# Shaping a nanobody against a BolA-like protein

The target, a eukaryotic BolA-like protein: MGVTKEKVESTLTSKLNPSHLEVIDTSGGCGAKFEIEIVSEQFEGKRLLARHRLVNAALEEEMKQIHALSIKKAMTPEQWKQQQESNAAA

The starting nanobody: QVQLVESGGGLVQAGGSLRLSCAASGSDSRINTMGWYRQAPGKQRDFLAVIFLTGKEIYADSVKGRFTISRDNAKNTAYLQMNSLKVEDTAVYYCAAITLYNIGKRYWGQGTQVTVSS

Structure prediction before any mutation:
């Protein structure tokens, strides 16, 4: 009915070369809804909307079958490192 | 700086197996991710597999079930076990890595030739 989590992971990895990637199927295993956390150097110098467009463009084929995509995090490696350090200090 | 050195390429008959190794060395060679790619003549470089520091493995559809990526963090080395090789697997195989210290930079090896004969 939809796409596999593994296919989404493979496509994002191939096109965006992330240093961190988490993909969660939120449609009860149907492959129709996903939440994504992604860290990529390709987000450097881009505002959040442009980062979301990169993710959507990477998943162009998969989006034909995906009903909902929530990008929970789209960060540069430096932003990810800073967030991890901030959490540890708390 | 980090250097990546691939080894294990060569000539093999169809149906055979090869194991590639990629050793990282240098002043900060702790690895966040390691991955394998290949490029056949006249084609674009194709993603094959990546392994994250967490141990998570991601594979391209074309090699899933035949290739297995692994890593030995103590040796800063990744491996690609290639089984059931086909003539269309013939290519130059490249290792790539992102280190923990310089997370904005991707390092590449020089490549190793794999040739599969019928």
């Amino acid at each position: 009915m939809g796409v596999t989590k593994e296919k989404v992971e493979s496509t994002l990895t191939s096109k965006l070369n992330p240093s961190h990637l988490e993909v969660i199927d939120t449609s009860g295993g149907c492959g129709a809804k996903f939440e994504i956390e992604i860290v990529s150097e390709q987000f450097e110098g881009k505002r959040l909307l442009a980062r979301h467009r990169l993710v959507n463009a990477a998943l162009e084929e998969e989006m034909k079958q995906i009903h909902a995509l929530s990008i929970k995090k789209a960060m540069t490696p430096e932003q990810w490192k800073q967030q991890q350090e901030s959490n540890a200090a708390a | 700086q980090v250097q990546l050195v691939e080894s294990g390429g060569g000539l093999v008959q169809a149906g055979g197996s090869l194991r590639l190794s990629c050793a990282a060395s240098g002043s900060d060679s702790r690895i966040n991710t390691m991955g394998w790619y290949r490029q056949a003549p006249g084609k674009q470089r194709d993603f094959l597999a990546v392994i994250f520091l967490t141990g998570k493995e991601i594979y391209a559809d074309s090699v899933k079930g035949r290739f297995t990526i692994s890593r030995d963090n103590a040796k800063n080395t990744a491996y690609l076990q290639m089984n059931s090789l086909k003539v269309e697997d013939t290519a130059v195989y490249y290792c790539a890595a992102i280190t923990l210290y310089n997370i904005g930079k991707r390092y590449w090896g020089q490549g190793t030739q794999v040739t599969v004969s019928s």

The site on the target includes a helical stretch from K5 to S14, the loop residues N17 and P18, and a strand running from S19 to L21. The helical residues E41, P77 and K81 complete it.

All structures and effects described here come from computer prediction, not measurement. Each variant is compared with the working design, the best one so far, and all substitutions are in the binder. Residues are numbered sequentially along each chain, without an antibody numbering scheme.

## The three binding loops

What happens with N32G/I98M, which removes a side chain from CDR1 and puts a flexible one in CDR3?

Prediction: The modelled interaction gets weaker. Neither the starting design nor this variant settles into a reliable position on the target, so contacts cannot explain the difference.

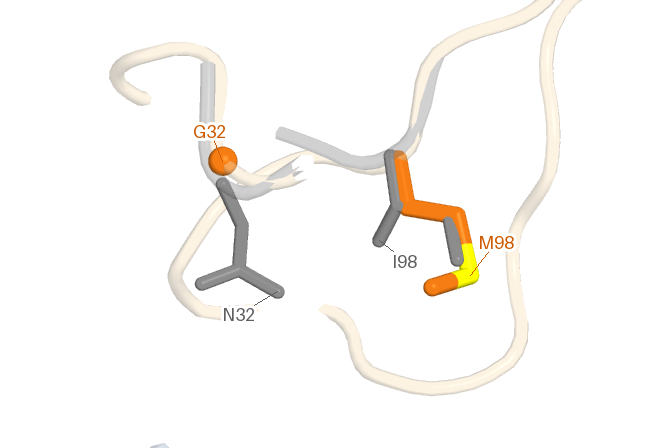
The N32G/I98M sites, with the old binder laid onto the new pose, old side chains gray and new ones orange; target residues, blue in these close-ups, are too distant to appear. Throughout, dashed lines are the polar contacts of just the one model drawn; only those that persist from model to model count as bonds in the text.

How does CDR2 respond to I58L/Y59N?

Prediction: The pair is computed to be unfavorable. It moves the branch of one side chain and trades an aromatic ring for a small amide, but with the binder's placement still uncertain, neither can be tied to a lost contact.

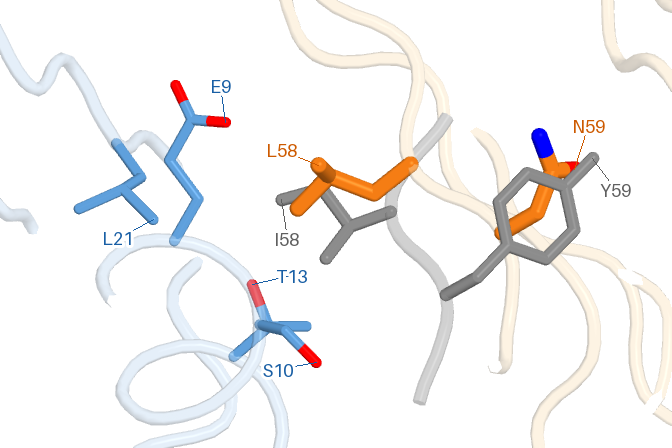
I58L/Y59N with the target's E9, S10, T13 and L21.

What about N32L alone in CDR1?

Prediction: This substitution is predicted to destabilize the complex. Leucine is close to asparagine in size but lacks its hydrogen-bonding amide. Polarity may matter here, though there is no dependable pose to check. The starting sequence remains the working design.

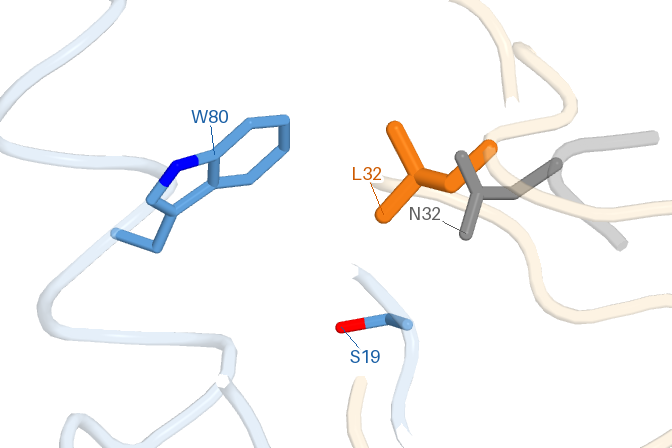
N32L with the target's S19 and W80.

What does T33K/R106Q do, adding a positive charge to CDR1 and removing one from CDR3?

Prediction: The modelled interaction gets much stronger, and a well-defined pose appears. The binder's K33 hydrogen-bonds to the target's N17 and to the backbone of P18, while its Q106 also bonds to N17.

Lysine reaches farther than threonine, and glutamine can both donate and accept hydrogen bonds, which plausibly suits this polar loop. The credit cannot be divided, and both substitutions enter the working design.

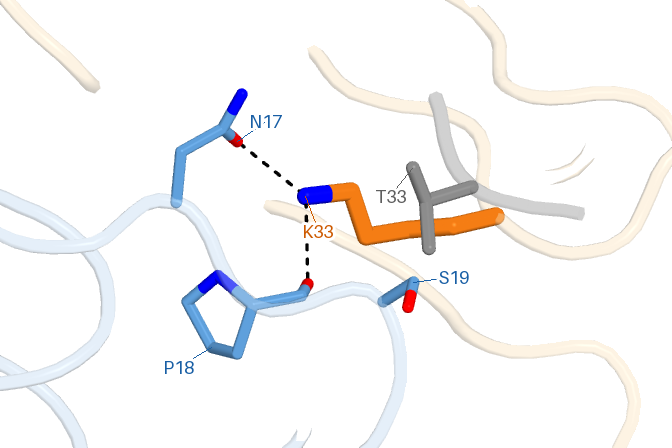
T33K with the target's N17, P18 and S19.

## CDR2 along the target's helix and strand

What follows from F52Y/Y101A, which adds a hydroxyl in CDR2 and removes a ring from CDR3?

Prediction: The pair is computed to be favorable and is carried forward. Where F52 rested against the target's S19, Y52 hydrogen-bonds to the backbone of P18. Binder position 101 only grazes the target's K81, whether it holds tyrosine or alanine.

Elsewhere, the binder's I103 gains contact with the target's W80, and its I58 loses contact with T13. The new hydrogen bond is a tempting explanation, but either substitution could be responsible.

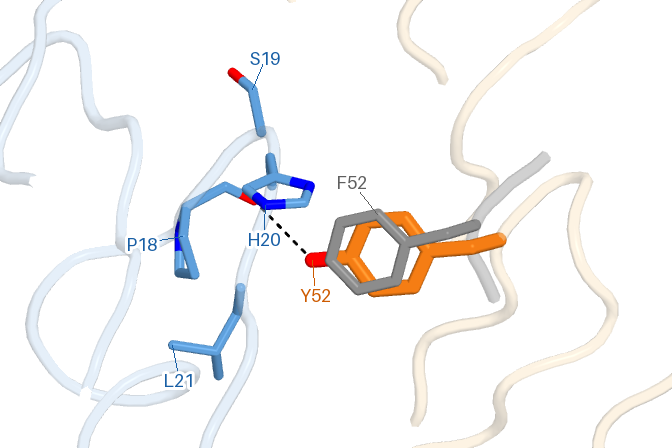
F52Y with the target's P18, S19, H20 and L21.

What if two side chains shrink together, in Y52A/I98V?

Prediction: This is predicted to destabilize the complex severely, and the pose becomes uncertain. In the working design, Y52 bonds to the target's P18 backbone and the CDR3 residue I98 lies against the target's S19. Shorter side chains may leave that surface uncovered, although their separate costs are unknown.

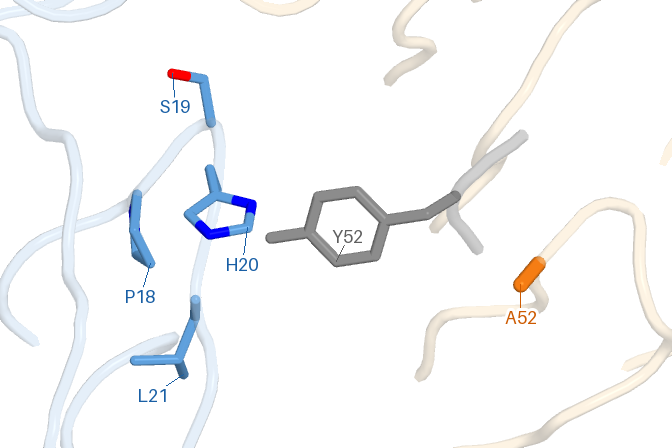
Y52A with the target's P18, S19, H20 and L21.

How does K56N/G104H, spanning CDR2 and CDR3, fare?

Prediction: The modelled interaction gets far weaker, with no reliable placement left. The binder's K56 forms a salt bridge with the target's E9, despite sitting near the like-charged K5, and neutral asparagine cannot keep that pairing. G104 only brushes the target's E41 and P77, but a histidine there might crowd them or strain the loop. Either change could account for the loss.

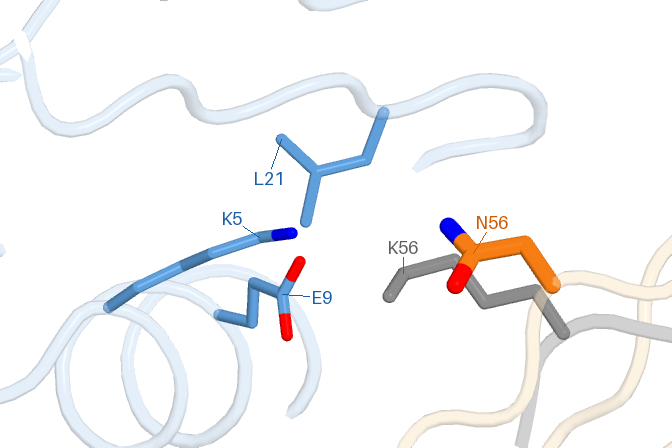
K56N with the target's K5, E9 and L21.

Can Y52M/I58L substitute at two CDR2 positions?

Prediction: The combination is computed to be highly unfavorable, and the binder loses its defined pose. Methionine has neither the ring of Y52 nor the hydroxyl that reaches the target's P18 backbone. Leucine reshapes the side chain that I58 lays against the target's E9. Both replacements are hydrophobic, so shape may count for more here than greasiness alone.

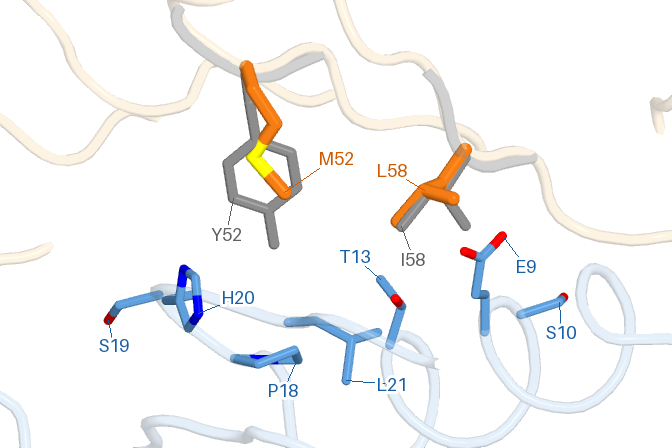
Y52M/I58L laid onto the earlier design's pose, with the target's E9, S10, T13 and P18 to L21.

## CDR3 beside the target's P77 and K81, with its CDR2 neighbors

What is the effect of I103P in CDR3?

Prediction: Proline is predicted to stabilize the complex, and it joins the working design. I103 sat against the target's P77 and W80, whereas P103 sits against P77 and K81. Its ring offers a compact nonpolar surface and restricts the backbone, which may hold the loop in a shape that fits this helix. As the only substitution, it takes the credit.

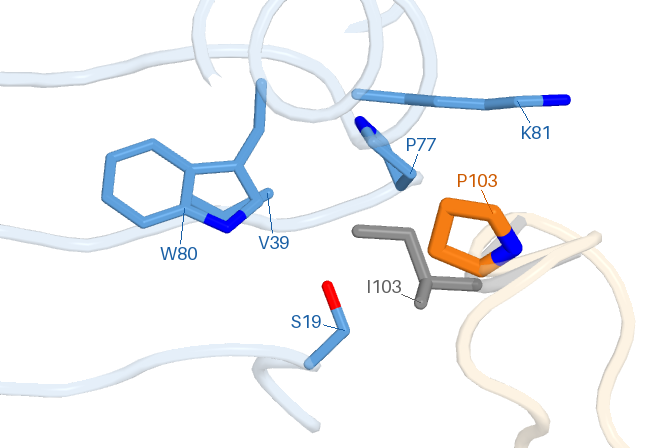
I103P with the target's S19, V39, P77, W80 and K81.

Does one methyl group matter, as in A101G?

Prediction: The modelled interaction gets much weaker, and the pose is no longer trustworthy. In the working design, A101 hydrogen-bonds through its backbone to the target's K81. Glycine has the same backbone groups, so the likely cost is indirect: its extra freedom may let the loop drift out of position.

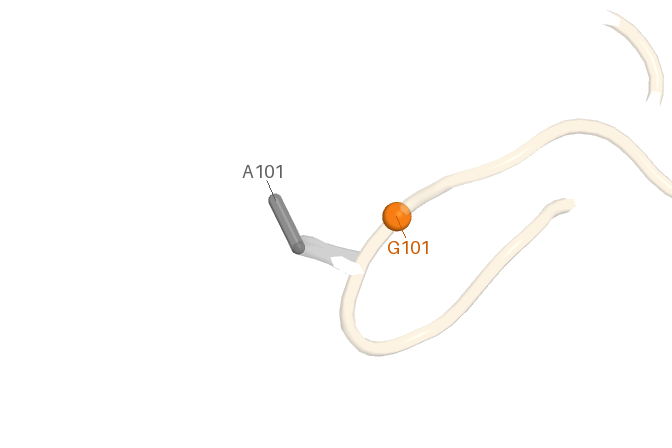
The A101G site, with no target residue near enough to be drawn.

What comes of trimming CDR2 with Y52F/I58V?

Prediction: The result is computed to be unfavorable. F52 keeps the tyrosine's contact with the target's S19 but cannot hydrogen-bond to the P18 backbone. V58 still meets the target's E9 and now touches T13, while the binder's I98 comes away from S19. These small deletions seem to shift the fit, and the added contact does not make up for them.

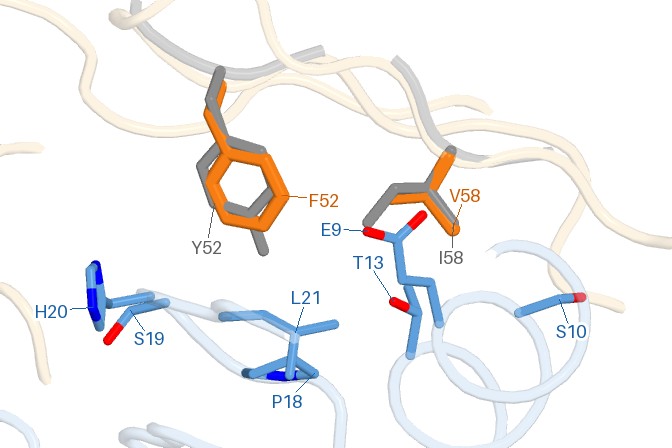
Y52F/I58V with the target's E9, S10, T13 and P18 to L21.

How does CDR3 take A101G/P103S?

Prediction: The pair is predicted to destabilize the complex greatly. G101 loses the backbone bond to the target's K81 and makes only glancing contact with it. S103 finds a hydrogen bond to the target's E78 but gives up proline's packing against P77 and K81. Since A101G is very costly alone, serine's share is unclear, but its new bond does not rescue the variant.

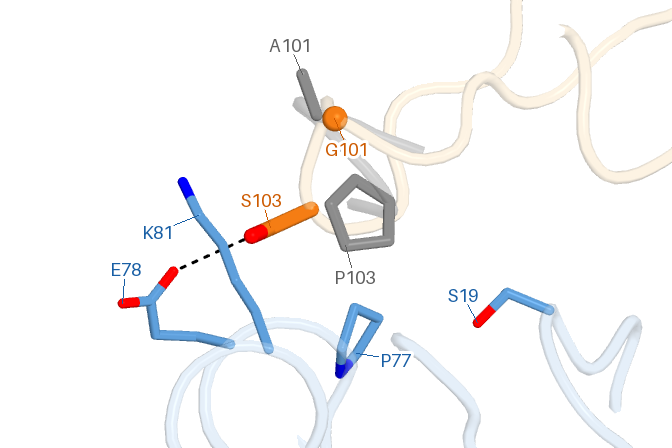
A101G/P103S with the target's S19, P77, E78 and K81.

And I58V/P103G, which reduces a side chain in each of two loops?

Prediction: The modelled interaction becomes far weaker, leaving the binder without a settled position. Valine shortens the side chain lying against the target's E9, and glycine removes the ring lying against P77 and K81. This variant alone cannot tell the two effects apart.

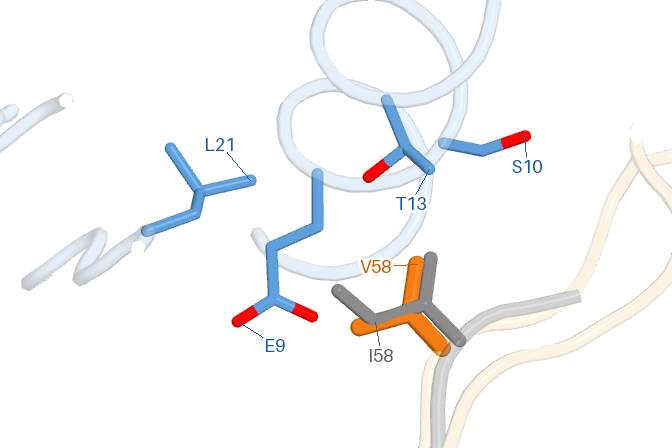
I58V with the target's E9, S10, T13 and L21.

What does P103G do by itself?

Prediction: It is computed to be strongly unfavorable. Proline's close fit with the target's P77 and K81 gives way to faint contact with E41 and P77. Glycine probably costs both packing surface and loop rigidity, and it could be enough to explain the previous result.

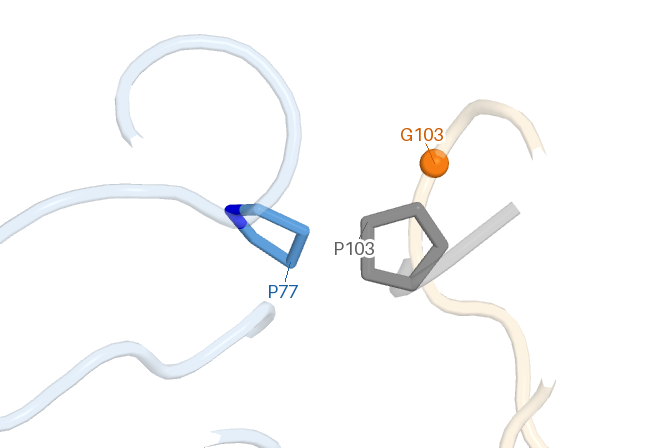
P103G with the target's P77, the old binder laid onto the new pose.

## Across the whole binding face

Where does Y52F/L100I leave the design?

Prediction: The modelled interaction is essentially unchanged, and the working design stays. F52 again keeps contact with the target's S19 and loses the bond to P18, while the binder's I58 picks up T13. CDR3 position 100 has no lasting target contact with either residue.

Unless L100I compensates, the tyrosine hydroxyl adds little. That suggests valine caused the loss in Y52F/I58V, and that Y101A contributed to the earlier gain, though neither is tested alone.

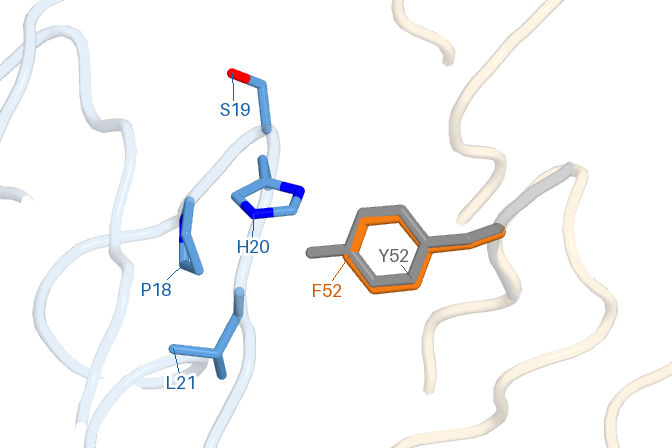
Y52F with the target's P18, S19, H20 and L21.

What happens when CDR3 gains bulk and rigidity through A101V/G104P?

Prediction: The complex is predicted to be heavily destabilized. P104 presses against the target's E41 and P77, which glycine hardly reached, and the binder's N102 gains contact with E78. However, V101 loses the backbone bond to the target's K81.

The binder's P103 also leaves the target's P77, I98 leaves S19, and the framework residue Y37 loses its hydrogen bond to N17. The loop appears to be reshaped, gaining local contacts at the expense of the wider fit.

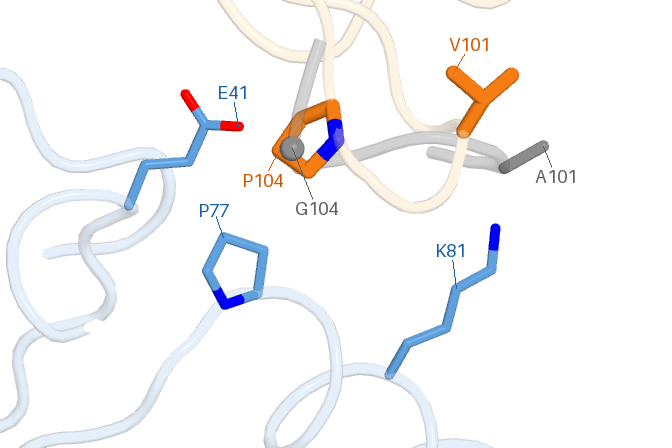
A101V/G104P with the target's E41, P77 and K81.

How do the two CDR2 tyrosines respond to Y52P/Y59F?

Prediction: The modelled interaction weakens sharply, and no dependable pose remains. Proline removes the ring that covers the target's S19 and the hydroxyl that reaches P18, and it may distort the loop. Y59 bonds to the target's S10 through its backbone, which phenylalanine could also do, so proline is the likelier cause.

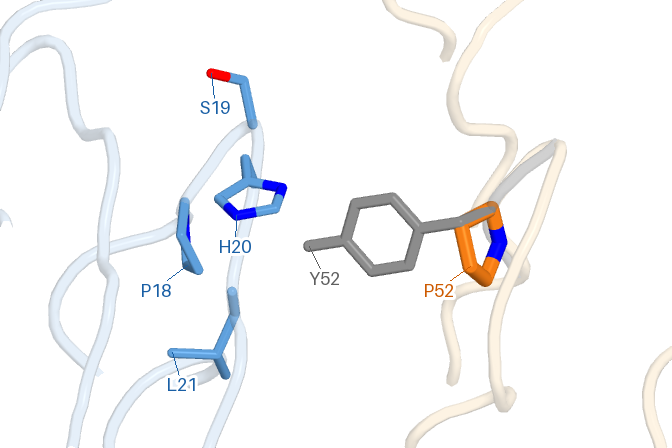
Y52P laid onto the earlier design's pose, with the target's P18, S19, H20 and L21.

What about K33N/P103L, in CDR1 and CDR3?

Prediction: This pair is computed to be unfavorable. The shorter N33 loses lysine's hydrogen bonds to the target's N17 and P18, and merely skims P18 and S19. L103 keeps the target's P77 but exchanges K81 for S19.

The binder's F47 gains contact with the target's S10, while Y37 loses its bond to N17, Y59 its bond to S10, and D61 its packing against K7. Such scattered changes suggest that the whole binder shifts.

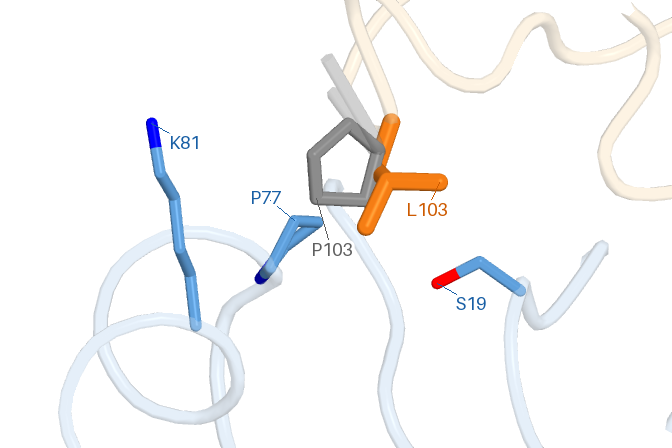
P103L with the target's S19, P77 and K81.

Is the conservative CDR2 pair K56R/Y59F interchangeable with the residues it replaces?

Prediction: The modelled interaction gets weaker. R56 keeps the salt bridge with the target's E9 and stays near the like-charged K5, and F59 keeps the backbone bond to S10. The contacts do not explain this loss.

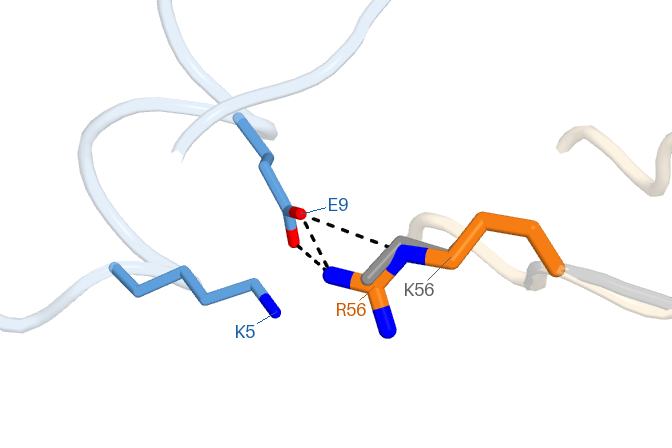
K56R with the target's K5 and E9.

## What this target wants

The best design overall carries T33K/F52Y/Y101A/I103P/R106Q. It has a well-defined modelled interface and is predicted to interact far more strongly than the starting nanobody.

Its sequence: QVQLVESGGGLVQAGGSLRLSCAASGSDSRINKMGWYRQAPGKQRDFLAVIYLTGKEIYADSVKGRFTISRDNAKNTAYLQMNSLKVEDTAVYYCAAITLANPGKQYWGQGTQVTVSS

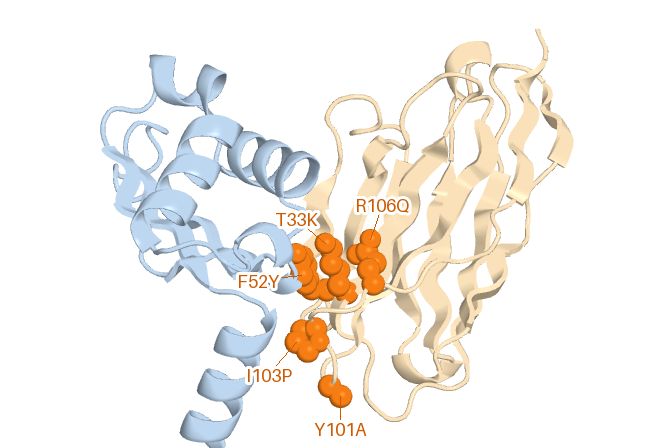
The final complex, with the target pale blue, the binder pale orange and the side chains that differ from the start shown as orange spheres.

Around the target's N17, P18 and S19, the predictions favor polar side chains with enough reach. The binder's K33, Q106 and Y37 all hydrogen-bond to N17, K33 also bonds to the P18 backbone, and N32 bonds to the S19 backbone. An aromatic ring at binder position 52 covers S19 alongside I98, and its hydroxyl appears optional.

Along the target's first helix, the favored design pairs opposite charges, with the binder's K56 at E9 and D61 at K7. Its F47, V50 and I58 supply nonpolar packing, and the backbone of Y59 bonds to the target's S10. Every variant that changes I58 or K56 is predicted to be weaker, though each carries a second substitution.

At the target's P77 and K81, the predictions favor a compact, constrained CDR3 with A101 and P103. Glycine at either position is the clearest thing to avoid, since each is computed to be very costly alone. Paired substitutions also argue for caution about removing the ring at binder position 52 or enlarging G104, even when a replacement makes new contacts of its own.